# Shaping a minibinder against a GGDEF domain-containing protein

The starting design was a helical minibinder of 65 residues, set against a GGDEF domain-containing protein from Nitrospiraceae. The target sequence may represent a single domain of that protein.

Target sequence: MYHEEAFRYLLASEAKRSVRSGYSFKVLLIYSIDKQGLIVHMDRDVVDTVVEALLRAVRETDYIGWYRQGHIVGAVLTVLGQDSEVEVSARIQQRLMDMIRTEVSAEKNSHLQVRICQQHELEGIE

Starting binder sequence: SPERLERIIREIRENMERKIRRRGDRAPVVRAKYRSRIGWLLEAARQNGAPERIIRRLEDLLRLL

Folding the sequences together gives this model.
């Protein structure tokens, strides 16, 4: 799992390659919110569970790290095609939610968010 | 800064080595993907005029793959 500066560097590099080569990729983001909808620090036990679930759900070519250190876990999904990869993205999201439901307490799970974003959608989260 | 890039490259190497070790028989697939990724990073670094120290670090990574 990459620290924030390495993850952000790899993400920026992937974004440049995507534009140059004309392919698309997606970023999966996982974070906790409070009652006001503000992103809050993730407990270590939740992080460990989320990271293990990601390692089982993503391909060996994808990379996992901190999008925002201690707050937002990210994964870069680099093997995506056109419409056929939409089902793969949804399957990854569902698999993650199922694994998290079984290993994270119901209280912490209800505040946990899992989003799959395209590159241009990331500006709203920063 | 060159120091920041060196830390990032060191972290990339550590994660690469860990993933290759973990995969066993699938290690060649991981090596091929990292070779492509590091090759892209090296090309970009050369085009942007990165310091020779950074270029050499990236070249060293390719030699491990």
């Amino acid at each position: 799992m990459y620290h924030e500066e390495a993850f952000r560097y790899l993400l920026a590099s992937e974004a440049k390659r995507s534009v140059r080569s004309g392919y698309s990729f997606k970023v999966l983001l996982i974070y906790s919110i409070d009652k006001q909808g503000l992103i809050v620090h993730m407990d270590r036990d939740v992080v460990d569970t989320v990271v293990e679930a990601l390692l089982r759900a993503v391909r060996e070519t994808d990379y996992i790290g901190w999008y925002r250190q201690g707050h937002i876990v990210g994964a870069v999904l680099t093997v995506l095609g056109q419409d056929s990869e939409v089902e793969v993205s949804a399957r990854i999201q569902q698999r993650l939610m199922d694994m998290i439901r079984t290993e994270v307490s119901a209280e912490k799970n209800s505040h946990l968010q899992v989003r799959i974003c395209q590159q241009h959608e990331l500006e709203g989260i920063e | 800064s060159p120091e920041r890039l060196e830390r990032i490259i060191r972290e990339i190497r550590e994660n690469m080595e860990r993933k290759i070790r973990r995969r066993g028989d699938r290690a060649p697939v991981v090596r091929a993907k990292y070779r492509s990724r590091i090759g892209w990073l090296l090309e970009a670094a050369r085009q942007n005029g990165a310091p020779e120290r950074i270029i050499r670090r990236l070249e060293d990574l390719l030699r491990l793959l």

Every structure and binding outcome described here was predicted by computation, not measured.

The binder met the target with its first two helices. On helix 1, Leu5, Ile8 and Ile12 covered a largely nonpolar patch around target Ala6, Tyr9 and Leu10, while binder Arg4 and Arg7 formed salt bridges with target Glu5. Binder Glu11 and Asn15 held the target's N-terminal loop, and Lys19 hydrogen-bonded to the backbone of target Glu60 and Asp62. On helix 2, Arg37 lay against target Leu10 and Tyr63, and Trp40 rested on a basic stretch formed by target Lys16, Arg17 and Arg20.

Each round mutated the incumbent, meaning the best design so far.

## Round 1: L5N

L5N came out behind the starting design in the prediction. Leu5, on binder helix 1, had leaned against target Tyr9, whereas asparagine found no lasting contact. A small polar amide was probably a poor substitute for a nonpolar group beside that ring, and leucine stayed.

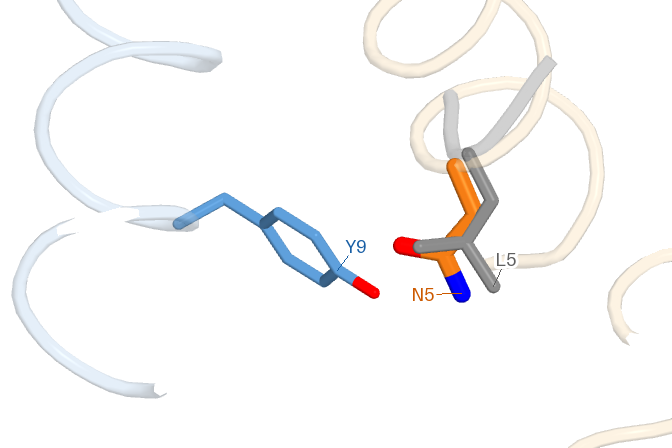
L5N beside target Tyr9, with the old side chain in gray, the new one in orange and target residues in blue. Throughout, dashed lines are the polar contacts of just the one model drawn; the text goes by what most predictions agree on, which may be fewer bonds.

## Round 2: Y34F/W40F

Y34F/W40F, both on helix 2, was predicted to boost binding and became the incumbent. Binder position 34 exchanged a hydrogen bond to target Tyr2 for contact with target Thr61. Phe40 still lay along target Lys16, Arg17 and Arg20, but lacked tryptophan's hydrogen bond to Ser13. Binder Ile12 also reached target Tyr9. Better packing may have outweighed the lost bonds, although this round could not separate the mutations.

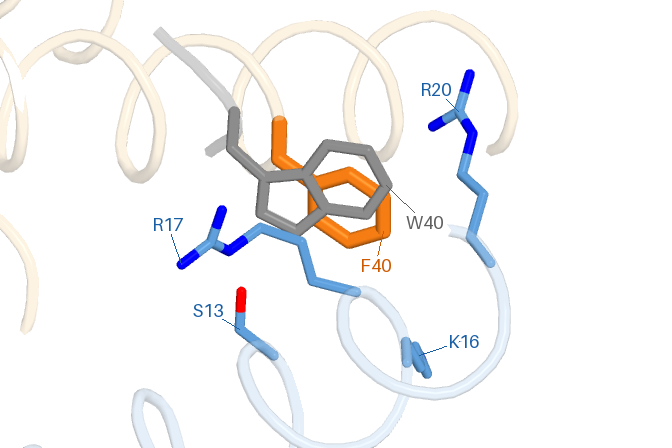
W40F with target Ser13, Lys16, Arg17 and Arg20.

## Round 3: N15Y/M16L

With N15Y/M16L on helix 1, the design fell behind the incumbent in the prediction. Tyr15 still touched target Tyr2 but lost asparagine's hydrogen bond to it, and Leu16 gave up methionine's faint contact there. Binder Arg37 gained a salt bridge to target Glu14, but binder Lys33 drew near the like-charged target Arg17. The lost bond or that repulsion could have contributed, and neither mutation was kept.

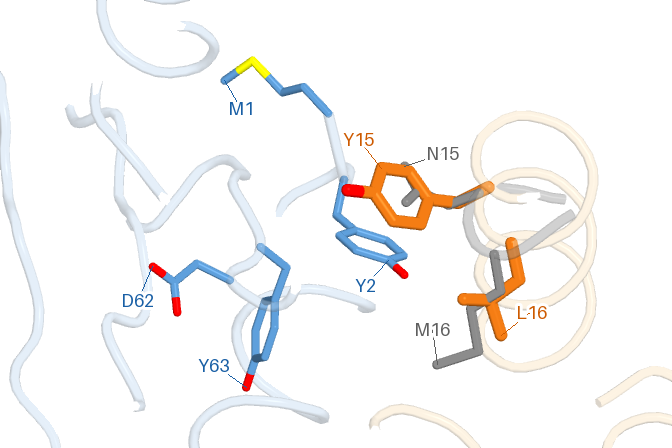
N15Y/M16L with target Met1, Tyr2, Asp62 and Tyr63.

## Round 4: F40W

Restoring tryptophan through F40W was predicted to diminish binding. Binder Phe40 had spanned target Lys16, Arg17 and Arg20, while the larger ring engaged only Arg17. A new hydrogen bond from binder Gln47 to target Arg20 apparently did not compensate. In this background, phenylalanine seemed to fit those long side chains better, and it remained.

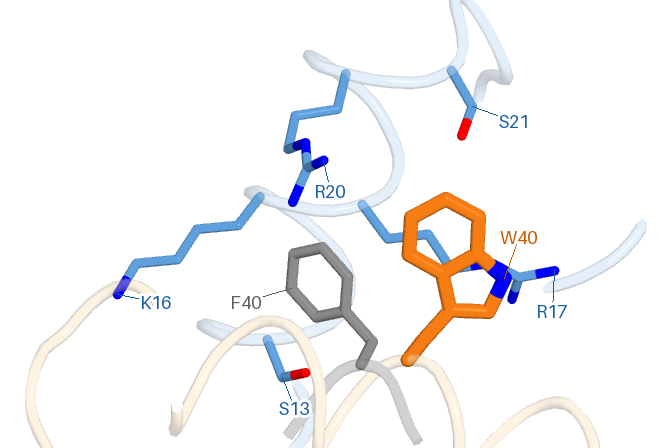
F40W with target Ser13, Lys16, Arg17, Arg20 and Ser21.

## Round 5: I12F/R23H

The helix 1 pair I12F/R23H came out behind in the prediction and was dropped. Ile12 had touched target Tyr2, Tyr9 and Leu10, of which phenylalanine retained only Leu10. His23 stayed against target Glu60 without arginine's salt bridge, as expected of a mostly neutral side chain. Poorer shape matching, weaker charge pairing or both could have been responsible.

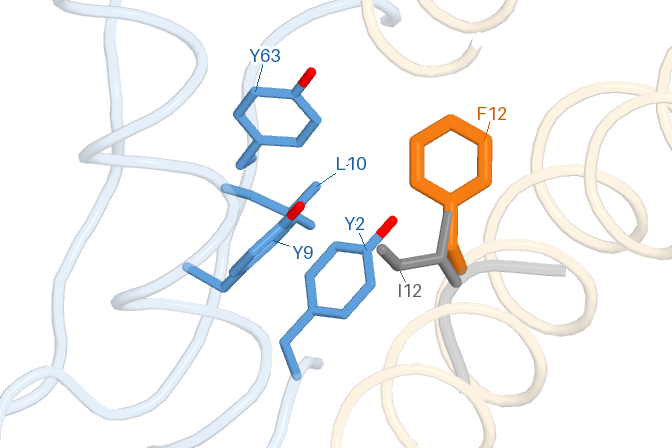
I12F among target Tyr2, Tyr9, Leu10 and Tyr63.

## Round 6: I8L/E43I

The prediction put I8L/E43I far behind the incumbent. Ile8 on helix 1 had nestled against target Glu5, Ala6 and Tyr9, and Glu43 on helix 2 had paired with target Arg20. The variant could not be placed reliably, so its contacts were unknown. It altered both a nonpolar side chain's branching and a charge, and neither change could be blamed alone.

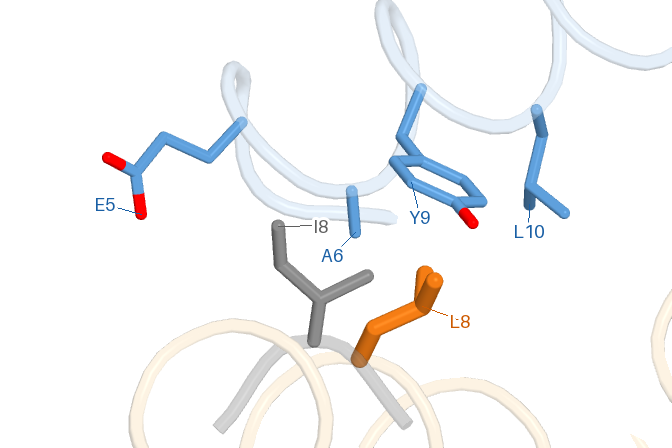
I8L with target Glu5, Ala6, Tyr9 and Leu10.

## Round 7: I12Y

I12Y was predicted to diminish binding sharply. Isoleucine had fitted among target Tyr2, Tyr9 and Leu10, but with tyrosine the binder's placement became uncertain. Together with round 5, this suggested that the site suited a compact aliphatic side chain better than an aromatic ring. Ile12 stayed.

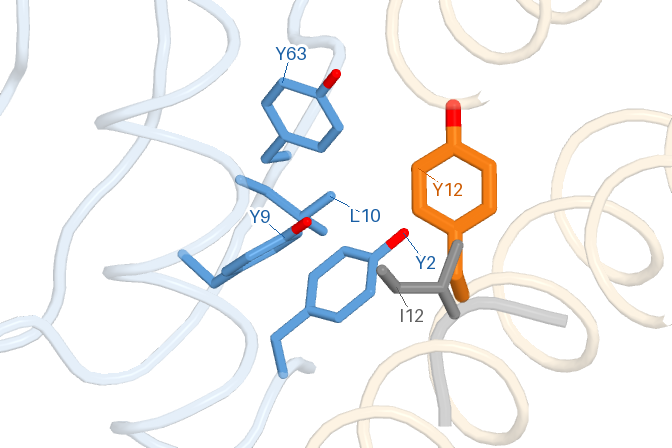
I12Y with target Tyr2, Tyr9, Leu10 and Tyr63.

## Round 8: I8R

I8R finished far behind in the prediction. Isoleucine's fit against target Glu5, Ala6 and Tyr9 gave way to a complex with no dependable arrangement. Although Glu5 offered an opposite charge nearby, burying a long, charged side chain in this patch probably cost too much.

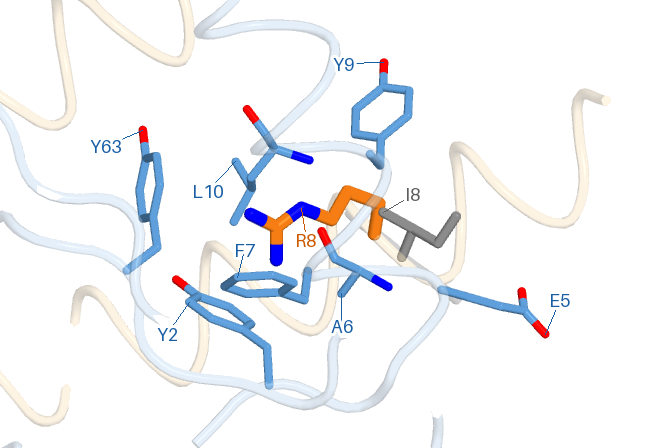
I8R, with the variant overlaid on the earlier design's pose, near target Glu5, Ala6, Tyr9 and Leu10.

## Round 9: R7T

R7T left predicted binding about the same, so the incumbent stood. Binder Arg7 had formed a salt bridge with target Glu5, and the shorter threonine made no persistent contact. That bridge appeared dispensable, perhaps because binder Arg4 already paired with the same glutamate.

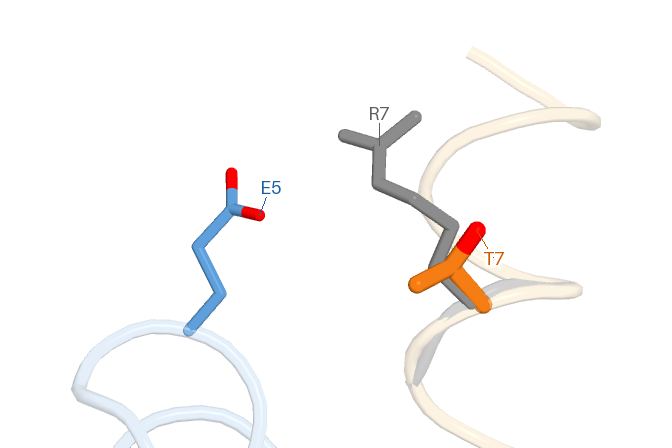
R7T beside target Glu5.

## Round 10: L41Q

On helix 2, L41Q was predicted to diminish binding. Glutamine preserved leucine's contacts with target Tyr9 and Ser13 and added a hydrogen bond to Ser13, while binder Arg37 gained a salt bridge to target Glu14. The contacts therefore did not explain the result. One possibility was that stripping water from the amide cost more than its new bond returned.

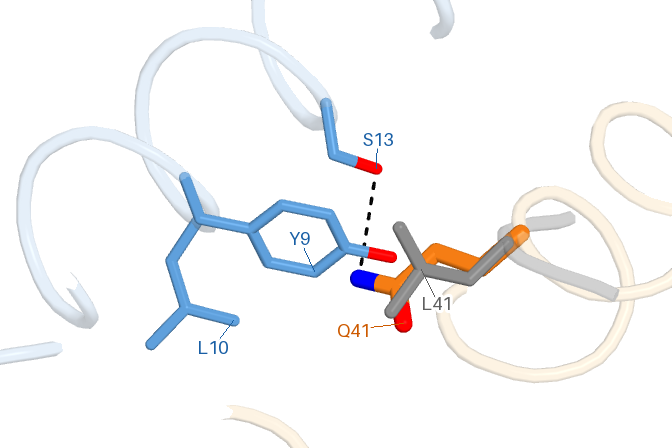
L41Q with target Tyr9, Leu10 and Ser13.

## Round 11: R4Y

R4Y came out far behind the incumbent in the prediction. Tyrosine still touched target Glu5 but could not form arginine's salt bridge, and binder Ile12 lost contact with target Tyr9. Charge seemed to matter more at this end of helix 1 than at position 7, even though both arginines shared a partner.

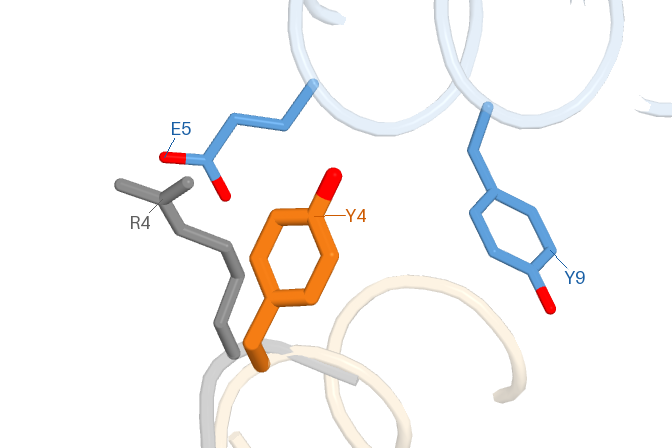
R4Y with target Glu5 and Tyr9.

## Round 12: S36E

S36E moved ahead in the prediction and was carried forward. Ser36, on binder helix 2, had hydrogen-bonded to target Arg17, and glutamate turned that link into a salt bridge. A negative charge plausibly complemented this basic stretch better than a neutral hydroxyl did.

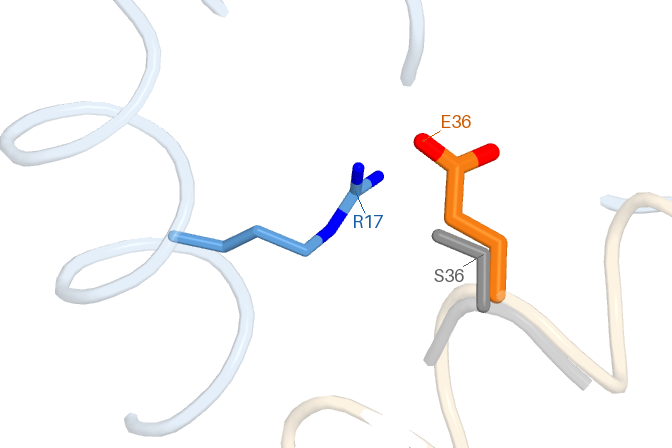
S36E beside target Arg17.

## Round 13: V30T/F40W

The helix 2 pair V30T/F40W was predicted to boost binding, giving a new incumbent. Thr30 only grazed target Glu60, where valine had rested, and Trp40 again narrowed phenylalanine's contacts to target Arg17. Elsewhere, binder Lys33 gained a salt bridge to target Glu60, binder Leu41 reached target Leu10, and binder Arg37 no longer sat close to the like-charged target Arg17.

F40W alone had fallen behind in round 4. The difference could have come from Thr30, from the newly present Glu36, or from their interplay with tryptophan.

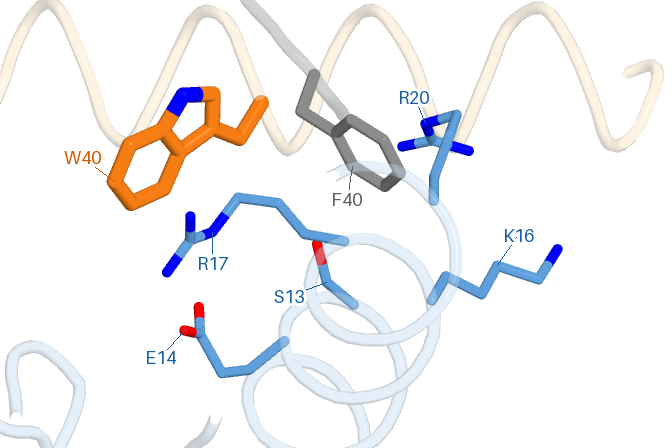
F40W with target Ser13, Glu14, Lys16, Arg17 and Arg20.

## Round 14: L58N

L58N, on helix 3, was predicted to diminish binding greatly. Leucine had only brushed target Tyr9, and asparagine made no stable contact, a small difference for so large an effect. However, binder Lys33, Arg37 and Gln47 lost polar links to target Glu60, Thr61 and Arg20, respectively. Leu58, which stayed, may have supported the binder's own fold and thereby positioned helix 2.

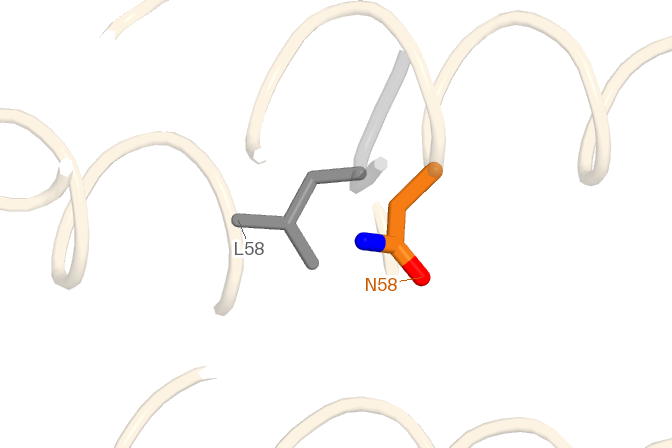
L58N, with the old binder overlaid on the new pose and no target residue near enough to draw.

## Round 15: I8K

With I8K, the design landed far behind in the prediction. Isoleucine had contacted target Glu5, Ala6 and Tyr9, whereas the lysine variant yielded no trustworthy binding geometry. As with arginine, a long, positive side chain seemed ill suited to this snug site.

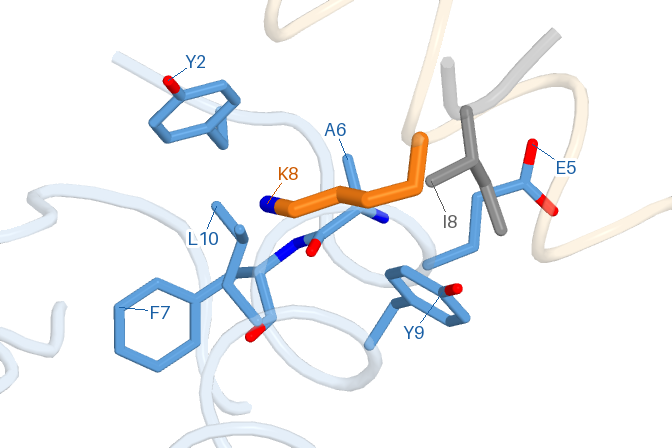
I8K, with the variant superimposed on the earlier design's pose, near target Glu5, Ala6, Tyr9 and Leu10.

## Round 16: R4L

R4L was predicted to diminish binding and was set aside. Leucine lay against target Glu5 without arginine's salt bridge, and binder Ile12 again parted from target Tyr9. An aromatic and an aliphatic replacement had now both fallen behind, supporting the inference that position 4 benefited from its charge.

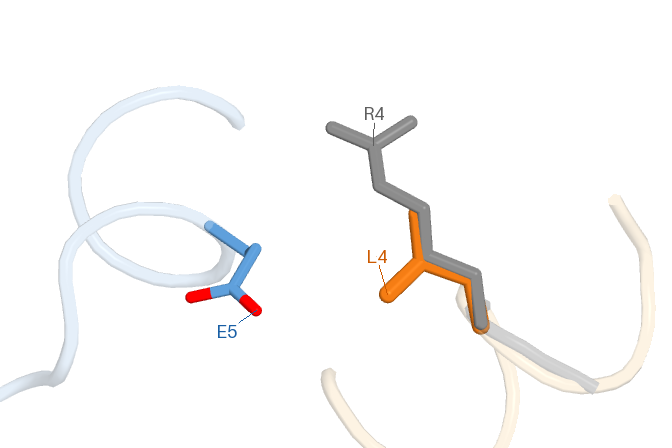
R4L beside target Glu5.

## Round 17: R37Q

R37Q came out ahead in the prediction and became the incumbent. Arg37 on helix 2 had hydrogen-bonded to target Thr61 and Thr78. Glutamine instead bonded to the Thr61 backbone and to target Tyr63, fitting closely against both residues. Binder Phe34 also reached target Glu60, and Trp40 reached target Leu80. A shorter, neutral amide, able to donate and accept hydrogen bonds, probably matched this junction of loop and strand better.

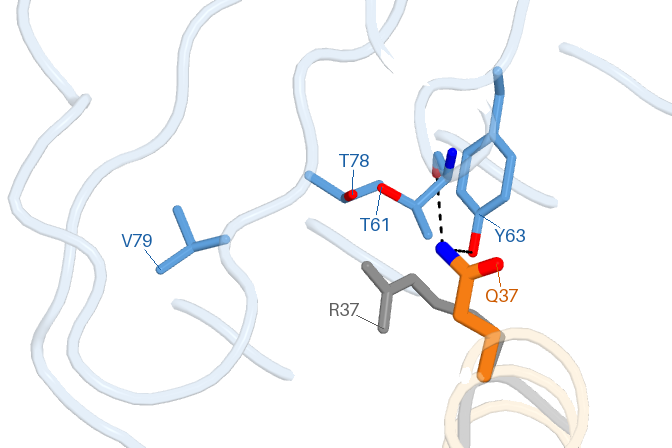
R37Q with target Thr61, Tyr63, Thr78 and Val79.

## The final design

The best design carried V30T/Y34F/S36E/R37Q, with position 40 back at its original tryptophan. It came out far ahead of the start in the prediction, and its interface was modelled with confidence.

Final binder sequence: SPERLERIIREIRENMERKIRRRGDRAPVTRAKFREQIGWLLEAARQNGAPERIIRRLEDLLRLL

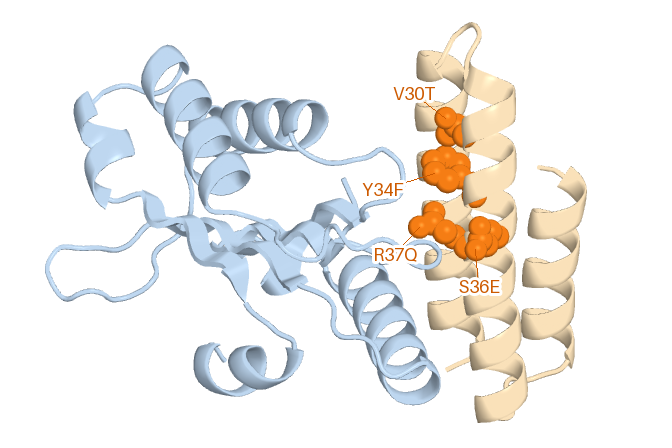
The whole final complex, with the target in pale blue, the binder in pale orange and side chains that differ from the start as orange spheres.

## What this target wants from a binder

The predictions favored aliphatic side chains over target Ala6, Tyr9 and Leu10, supplied by binder Leu5, Ile8, Ile12 and Leu41. Around that patch they favored complementary charges, particularly binder Arg4 facing target Glu5 and Glu36 near target Arg17, although the latter bridge was not among the final contacts. Binder Arg23 and Lys33 paired with target Glu60, and Glu43 with target Arg20, but none was tested alone.

Near target Thr61 and Tyr63, the predictions preferred glutamine at binder position 37, with Phe34 alongside. Binder Glu11, Asn15 and Lys19 supplied hydrogen bonds to the target's loops. At position 40, the preferred aromatic ring depended on the surrounding sequence.

The changes to avoid, by these predictions, were a positive charge at binder position 8, an aromatic ring at 12, loss of charge at 4, and polar amides replacing leucine at 5, 41 or 58, even though the last scarcely met the target.